Side-chain swaps in an antibody against an hsp20 protein

The target was a small heat shock protein of the hsp20 family, from Thermoproteaceae: MSQDLIEEIRRTFDELSKAIQKTVEDVVRTTTSTVRKITVEQGINIKEQGDDAIIEIDMPGLEPGDISLFVSKEGDYVKAEGARGERKYSKKVFLPFKIEPSTVKASYKNGVLTLTAKKSKPQEIQIKVE

The starting binder was an antibody Fv, with heavy (HC) and light (LC) variable domains: VH: QVQLQESGPGLVAPSQSLSITCTVSGFSLSYANVNWVRQPPGKGLEWLGMIAAIGTTYYNSALKSRLSISKDNSKSQVFLKMNSLHTDDTARYYCARAPIHRLDYWGQGTTVTVSS VL: DIVLTQSPASLSASVGETVTITCRASGNINNYLAWYQQKQGKSPQLLVYYANNLADGVPSRFSGSGSGTQYSLKINSLQPDDFGSYYCQHSQGGLATFGGGTKLEIK

Here is the predicted structure of the unmutated complex.
Amino acid sequence: MSQDLIEEIRRTFDELSKAIQKTVEDVVRTTTSTVRKITVEQGINIKEQGDDAIIEIDMPGLEPGDISLFVSKEGDYVKAEGARGERKYSKKVFLPFKIEPSTVKASYKNGVLTLTAKKSKPQEIQIKVE
Amino acid sequence: QVQLQESGPGLVAPSQSLSITCTVSGFSLSYANVNWVRQPPGKGLEWLGMIAAIGTTYYNSALKSRLSISKDNSKSQVFLKMNSLHTDDTARYYCARAPIHRLDYWGQGTTVTVSS
Amino acid sequence: DIVLTQSPASLSASVGETVTITCRASGNINNYLAWYQQKQGKSPQLLVYYANNLADGVPSRFSGSGSGTQYSLKINSLQPDDFGSYYCQHSQGGLATFGGGTKLEIK
């Protein structure tokens, strides 16, 4: 068996592996470019994707019953309070968009409070011309 | 305006089950905690349980085997169920909104009498 | 489980007096204590939370104090409208408990 043929097979595998790796990296980069992430401050992240909003707030060391949530009537900020023993958190998060308060869902896992909501659509008011 | 209103059966026979509905307005159950509290005639307040915004429930340990709290966020309703009623369960039953460490808005309460 | 013991169970006082109601916890509650007023035939109303924060709309003649296991509600310059029952309440971890109550009667 020719060593030239063996070496050619090995080069072909190397090129295929590189092409697969590049394709995976391109798919990951393309997929992640559709998700906008905004870090408001350390421990608070806002993600938006289409009409969806995700707000993540680090609040370790609590039970769900130790957490109070408030959403503004206009949907332009959320406020989270938490307290257990010596731990206290008070976070007011202004959003770069408005959310529909009635769509807010919350979960708490691994010390992270996660809010999901639909972004609100702009309201238009018909003005009567007299 | 934040409002809570209880609706219950009034009179219930012993050994039956109690179902009370708390209807809320001016805030969303998807981000507010709600507590249930009762008060027997001429006696003090007794905490029954709570449902957190995220759906987790907590119960008075003495009553836990007989209590169930649930909610329907889309209907703005919280439900209290208590099984195996005794005459000692005669009380006024309240629901209240519960930011942590406080009950800031209360319903007017509904009286439940357990009698044959 | 935390047990709250209120004292006195009942109290009579005159308009203009200052009264103090106490609430003792069976263990450290880290100032997670609230006070409620209940007038006869009415729902309870929040007066104080976090031991010493006045709730919105509560007159400044009401004040809360304390730490650890001992807490107090003070009513300065008692008014006729202050009669009723007063309850302390502790909550943490989704669980809560009430004190036995104090009935305040105006002479």

Numbering ran sequentially along each chain, with no antibody scheme, and binder residues carry HC or LC throughout. The site on the target comprised Glu63 to Val71, which passes through a short helix into a strand, a strand and loop spanning Glu81 to Lys88, and a stretch from Val104 to Tyr108. All structures and binding effects here were calculated, and only experiments could confirm them. Each trial was compared with the reference, the best design up to that point, beginning with the starting Fv.

The first trial put arginine in place of LC Gly94, and computed binding went down sharply. This CDR-L3 glycine had only grazed the target's Gly65 and Asp66, and the variant could not be placed reliably. A long side chain may have had no room there.

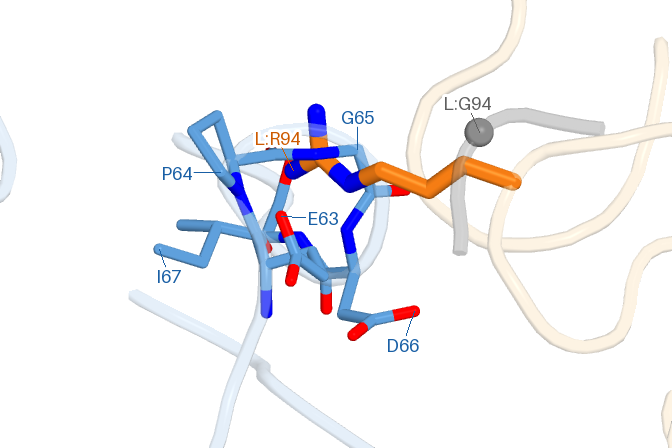
Arginine in place of LC Gly94, overlaid on the reference pose near Gly65 and Asp66, with the old side chain gray, the new orange and target residues blue. Only one of the repeated predictions is pictured each time, with dashes for its possible hydrogen bonds; the text follows the consensus of the predictions, so the two can differ.

With arginine in place of LC Tyr32, computed binding also fell steeply. The CDR-L1 tyrosine had lain against Ala83, Arg84 and Gly85 and hydrogen-bonded to the Gly85 backbone. The variant's position was uncertain, but a flexible, charged chain was probably a poor substitute for that flat ring.

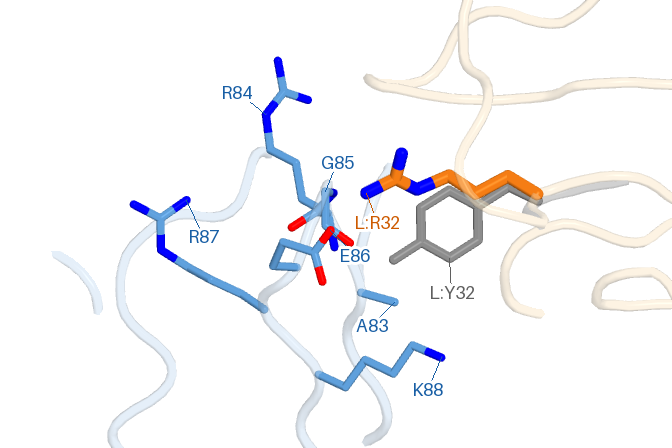
Arginine in place of LC Tyr32, overlaid on the reference pose beside Ala83 to Lys88.

Histidine in place of LC Tyr32 sent computed binding far down too, with no dependable model of the complex. Histidine is aromatic but shorter and more polar, which suggested that covering this loop and reaching its backbone took tyrosine's full length.

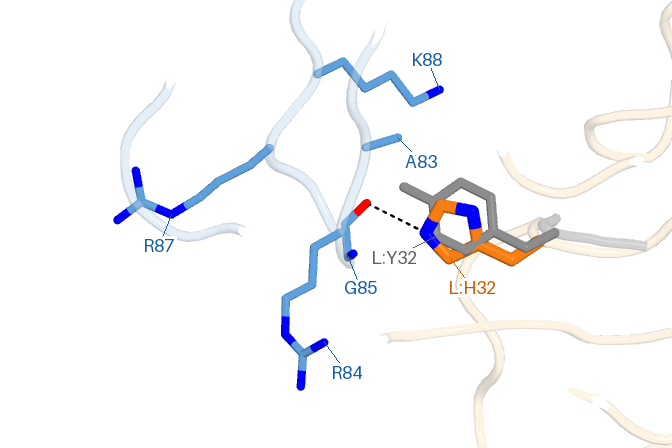
Histidine in place of LC Tyr32, with Ala83, Arg84 and Gly85.

Aspartate in place of HC Ser30 lowered computed binding, plainly though less severely. The CDR-H1 serine had hydrogen-bonded to the backbone of Val104, and the new arrangement was unclear. A hydroxyl can donate a hydrogen bond whereas a carboxylate only accepts, which may have mattered here.

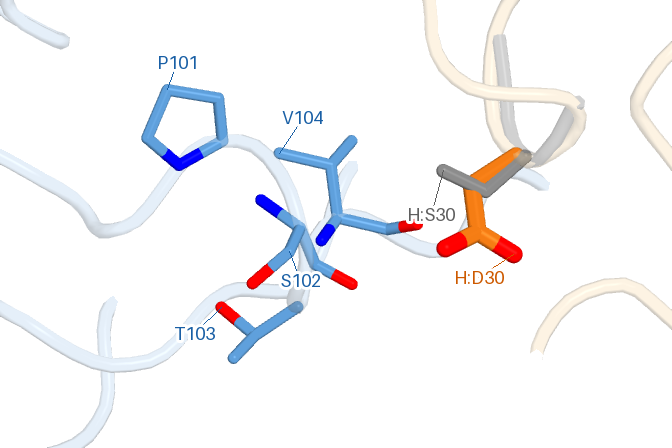
Aspartate in place of HC Ser30, overlaid on the reference pose near Pro101 to Val104.

Next came serine in place of LC Gly94, and computed binding dropped a long way. No trustworthy pose emerged. Since a small side chain had failed like a large one, the position probably needed glycine's compactness or backbone freedom, despite its faint contact with Gly65 and Asp66.

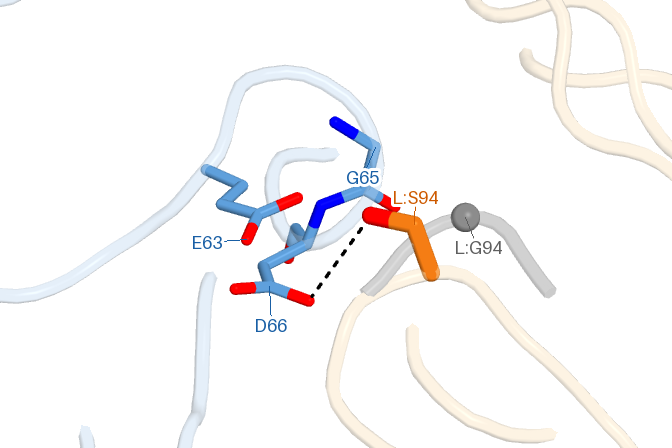
Serine in place of LC Gly94, with Glu63, Gly65 and Asp66.

One residue earlier, aspartate in place of LC Gly93 brought computed binding down heavily. The glycine's backbone had hydrogen-bonded to Asp66, and the variant had no well-defined placement. Repulsion between the carboxylates was one possible cause, and distortion of the loop another.

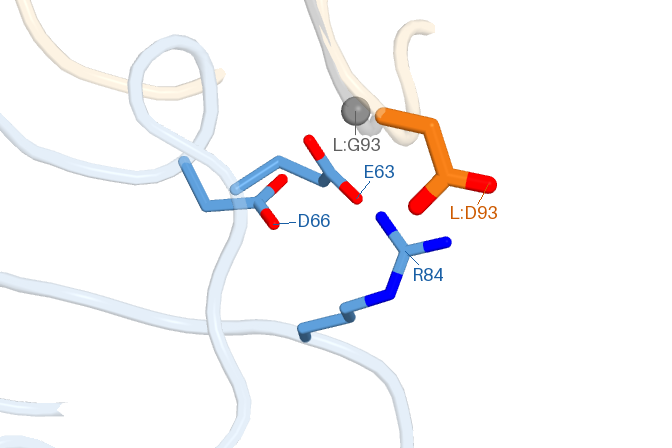
Aspartate in place of LC Gly93, overlaid on the reference pose near Glu63, Asp66 and Arg84.

Glutamate in place of HC Tyr58 caused a large fall in computed binding. This CDR-H2 tyrosine had rested on Gly65 and hydrogen-bonded to its backbone. Glycine leaves the main chain exposed for a ring to cover. The variant's pose was unresolved, but the swap had traded that ring for a negative charge near the acidic Glu63.

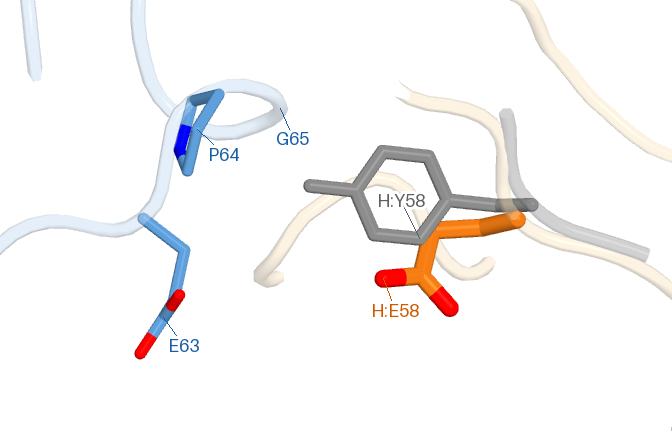
Glutamate in place of HC Tyr58, with Glu63, Pro64 and Gly65.

With serine in place of LC Gly93, computed binding went down drastically, and the complex could not be modelled with confidence. Serine is neutral, so charge alone could not explain both losses at this position. More likely, an added side chain disturbed the turn that presented the backbone to Asp66.

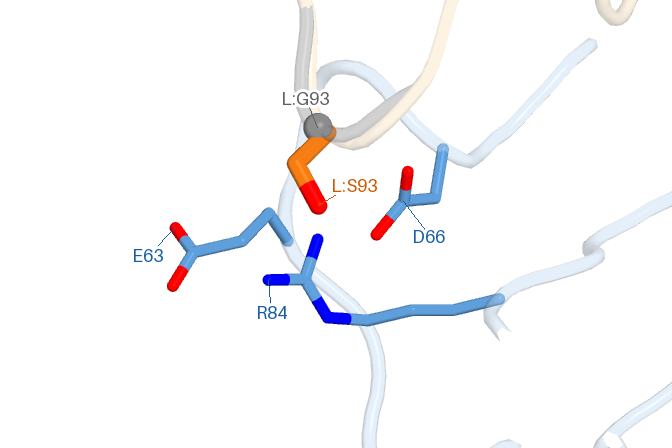
Serine in place of LC Gly93, overlaid on the reference pose near Glu63, Asp66 and Arg84.

Leucine in place of LC Gln92 took computed binding far below the reference. The glutamine had leaned on Arg84 and hydrogen-bonded to the Gly85 backbone. No reliable contacts could be read for leucine, whose branched hydrocarbon cannot make that bond and presumably suited this polar spot badly.

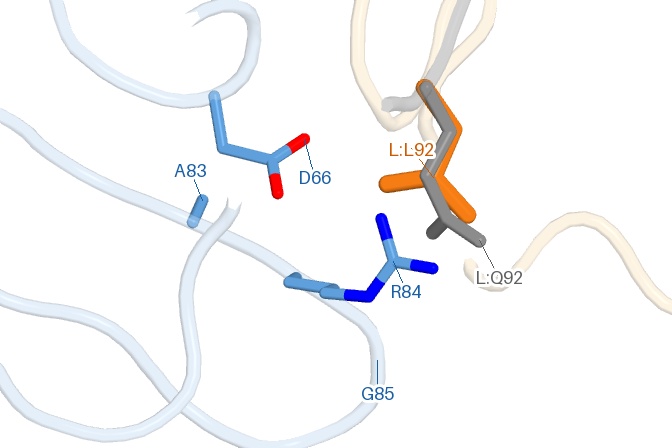
Leucine in place of LC Gln92, overlaid on the reference pose near Asp66, Arg84 and Gly85.

Computed binding plunged with glycine in place of HC Ile100. The CDR-H3 isoleucine had bridged two target segments, touching Asp66, Ile67 and Ser68 in one and Gly82 and Ala83 in the other, while its backbone hydrogen-bonded to Ser68. The variant found no convincing pose, probably because this central packing had been removed.

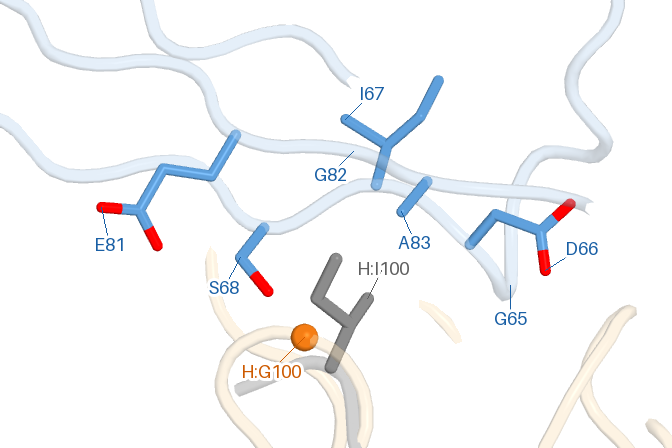
Glycine in place of HC Ile100, with Gly65 to Ser68 and Glu81 to Ala83.

With valine in place of HC Ile54, computed binding went up, and this design became the reference. Valine, one carbon smaller, packed in CDR-H2 against the same Pro64, Ala106 and Ser107. Elsewhere, HC Arg102 lost its salt bridge to Glu81. The contacts did not explain the gain, though the smaller side chain may have fitted more comfortably.

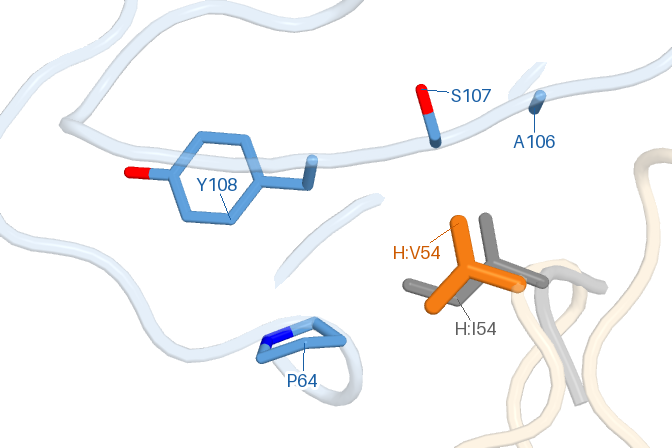
Valine in place of HC Ile54, with Pro64, Ala106, Ser107 and Tyr108.

Tyrosine in place of LC Asn30 raised computed binding, and the reference now carried both this swap and HC Val54. Asparagine had touched only Gly85, whereas tyrosine extended to Glu86 as well. HC His101 also regained packing on Ala83. The broader ring plausibly helped by covering more of the exposed loop.

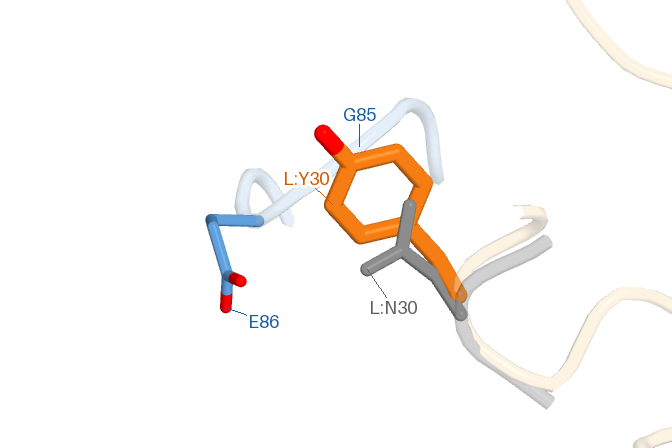
Tyrosine in place of LC Asn30, with Gly85 and Glu86.

Aspartate in place of HC Asn33 cut computed binding severely. The asparagine had hydrogen-bonded to the backbone of Ile67, and the variant's orientation was uncertain. The two side chains are nearly the same shape, so the likely problem was exchanging an amide donor for a negative charge.

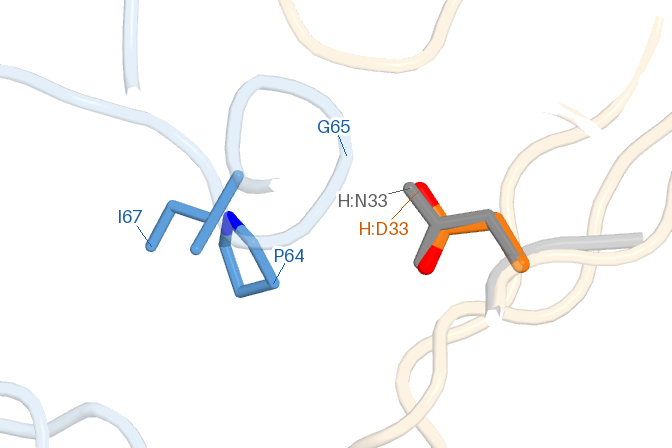
Aspartate in place of HC Asn33, overlaid on the reference pose near Pro64, Gly65 and Ile67.

Phenylalanine in place of HC Ile100 produced a steep drop in computed binding. It kept the backbone hydrogen bond to Ser68 and the packing on Glu81, Gly82 and Ala83 that isoleucine made in the reference, but lost the packing on Asp66, Ile67 and Ser68. Together with the glycine result, this suggested a need for a shape that met both segments.

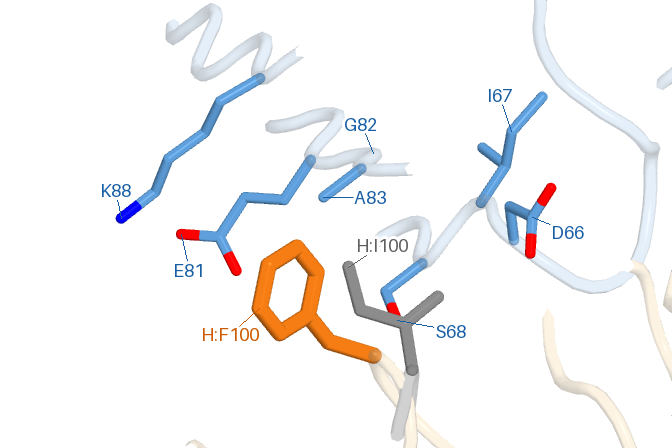
Phenylalanine in place of HC Ile100, with Asp66 to Ser68 and Glu81 to Ala83.

With alanine in place of LC Gln92, computed binding went down, although less than it had with leucine. The packing on Arg84 and the hydrogen bond to Gly85 disappeared, leaving a glancing contact with Asp66, while LC Tyr32 gained contact with Lys88. Both swaps had removed the amide, and leucine's bulk may have added a further penalty.

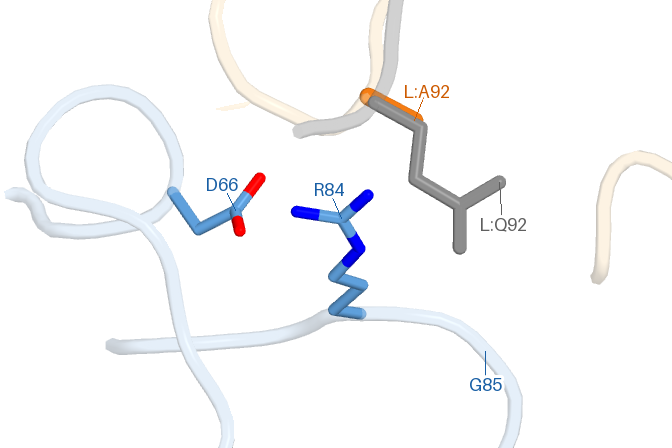
Alanine in place of LC Gln92, with Asp66, Arg84 and Gly85.

Isoleucine in place of HC Tyr58 left computed binding much lower. In the current reference, tyrosine packed against Glu63 and Gly65, hydrogen-bonding to the former and to the latter's backbone. The variant could not be positioned reliably. With both an acid and a hydrocarbon faring poorly, the ring and hydroxyl together seemed to matter.

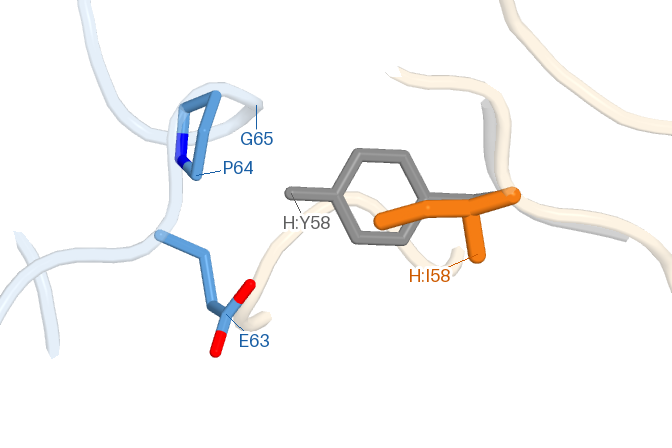
Isoleucine in place of HC Tyr58, overlaid on the reference pose near Glu63, Pro64 and Gly65.

Computed binding rose with isoleucine in place of HC Tyr31, making this design the reference. The CDR-H1 tyrosine had packed against Leu69, Val71 and Val104, and isoleucine kept these contacts and added Phe70. A branched aliphatic side chain apparently nestled better into this hydrophobic patch.

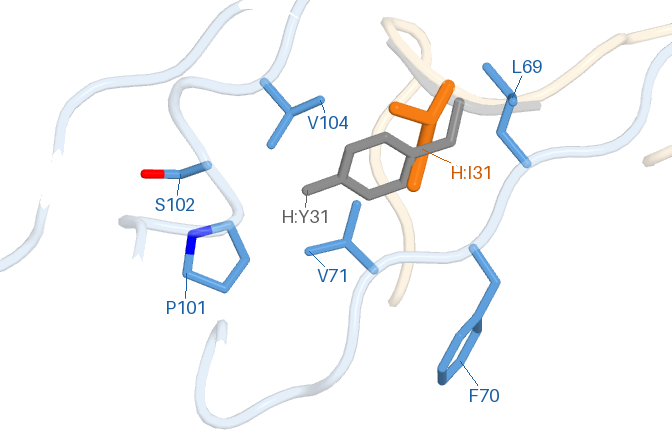
Isoleucine in place of HC Tyr31, with Leu69, Phe70, Val71 and Val104.

That design was the best overall. It combined HC Ile31, HC Val54 and LC Tyr30, had a confidently modelled interface, and stood far above the start in computed binding.

Its sequence was: VH: QVQLQESGPGLVAPSQSLSITCTVSGFSLSIANVNWVRQPPGKGLEWLGMIAAVGTTYYNSALKSRLSISKDNSKSQVFLKMNSLHTDDTARYYCARAPIHRLDYWGQGTTVTVSS VL: DIVLTQSPASLSASVGETVTITCRASGNIYNYLAWYQQKQGKSPQLLVYYANNLADGVPSRFSGSGSGTQYSLKINSLQPDDFGSYYCQHSQGGLATFGGGTKLEIK

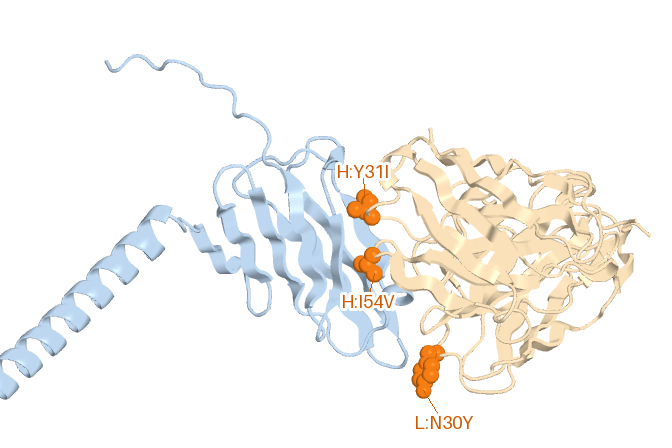
The final complex, with the target pale blue, the binder pale orange and the side chains that differ from the start as orange spheres.

Against this target, the predictions favored compact, branched hydrophobic side chains at three places: HC Ile31 on the patch around Leu69 and Val104, HC Val54 by Pro64 and Ala106, and HC Ile100 between the Ser68 and Gly82 segments. They favored tyrosine over exposed glycines, with HC Tyr58 on Gly65 and LC Tyr30 and LC Tyr32 along the Gly85 loop. Neutral polar side chains were preferred at HC Ser30, HC Asn33 and LC Gln92, which hydrogen-bonded to the target's backbone, and glycine at LC positions 93 and 94.

The changes to avoid, by these predictions, were adding side chains at those two glycines, removing the amide of LC Gln92, replacing LC Tyr32 or HC Tyr58, and either emptying or overfilling HC position 100. Every charged side chain introduced also lowered computed binding. The modelled interface appeared to reward close fit and uncharged partners for the target's exposed main chain.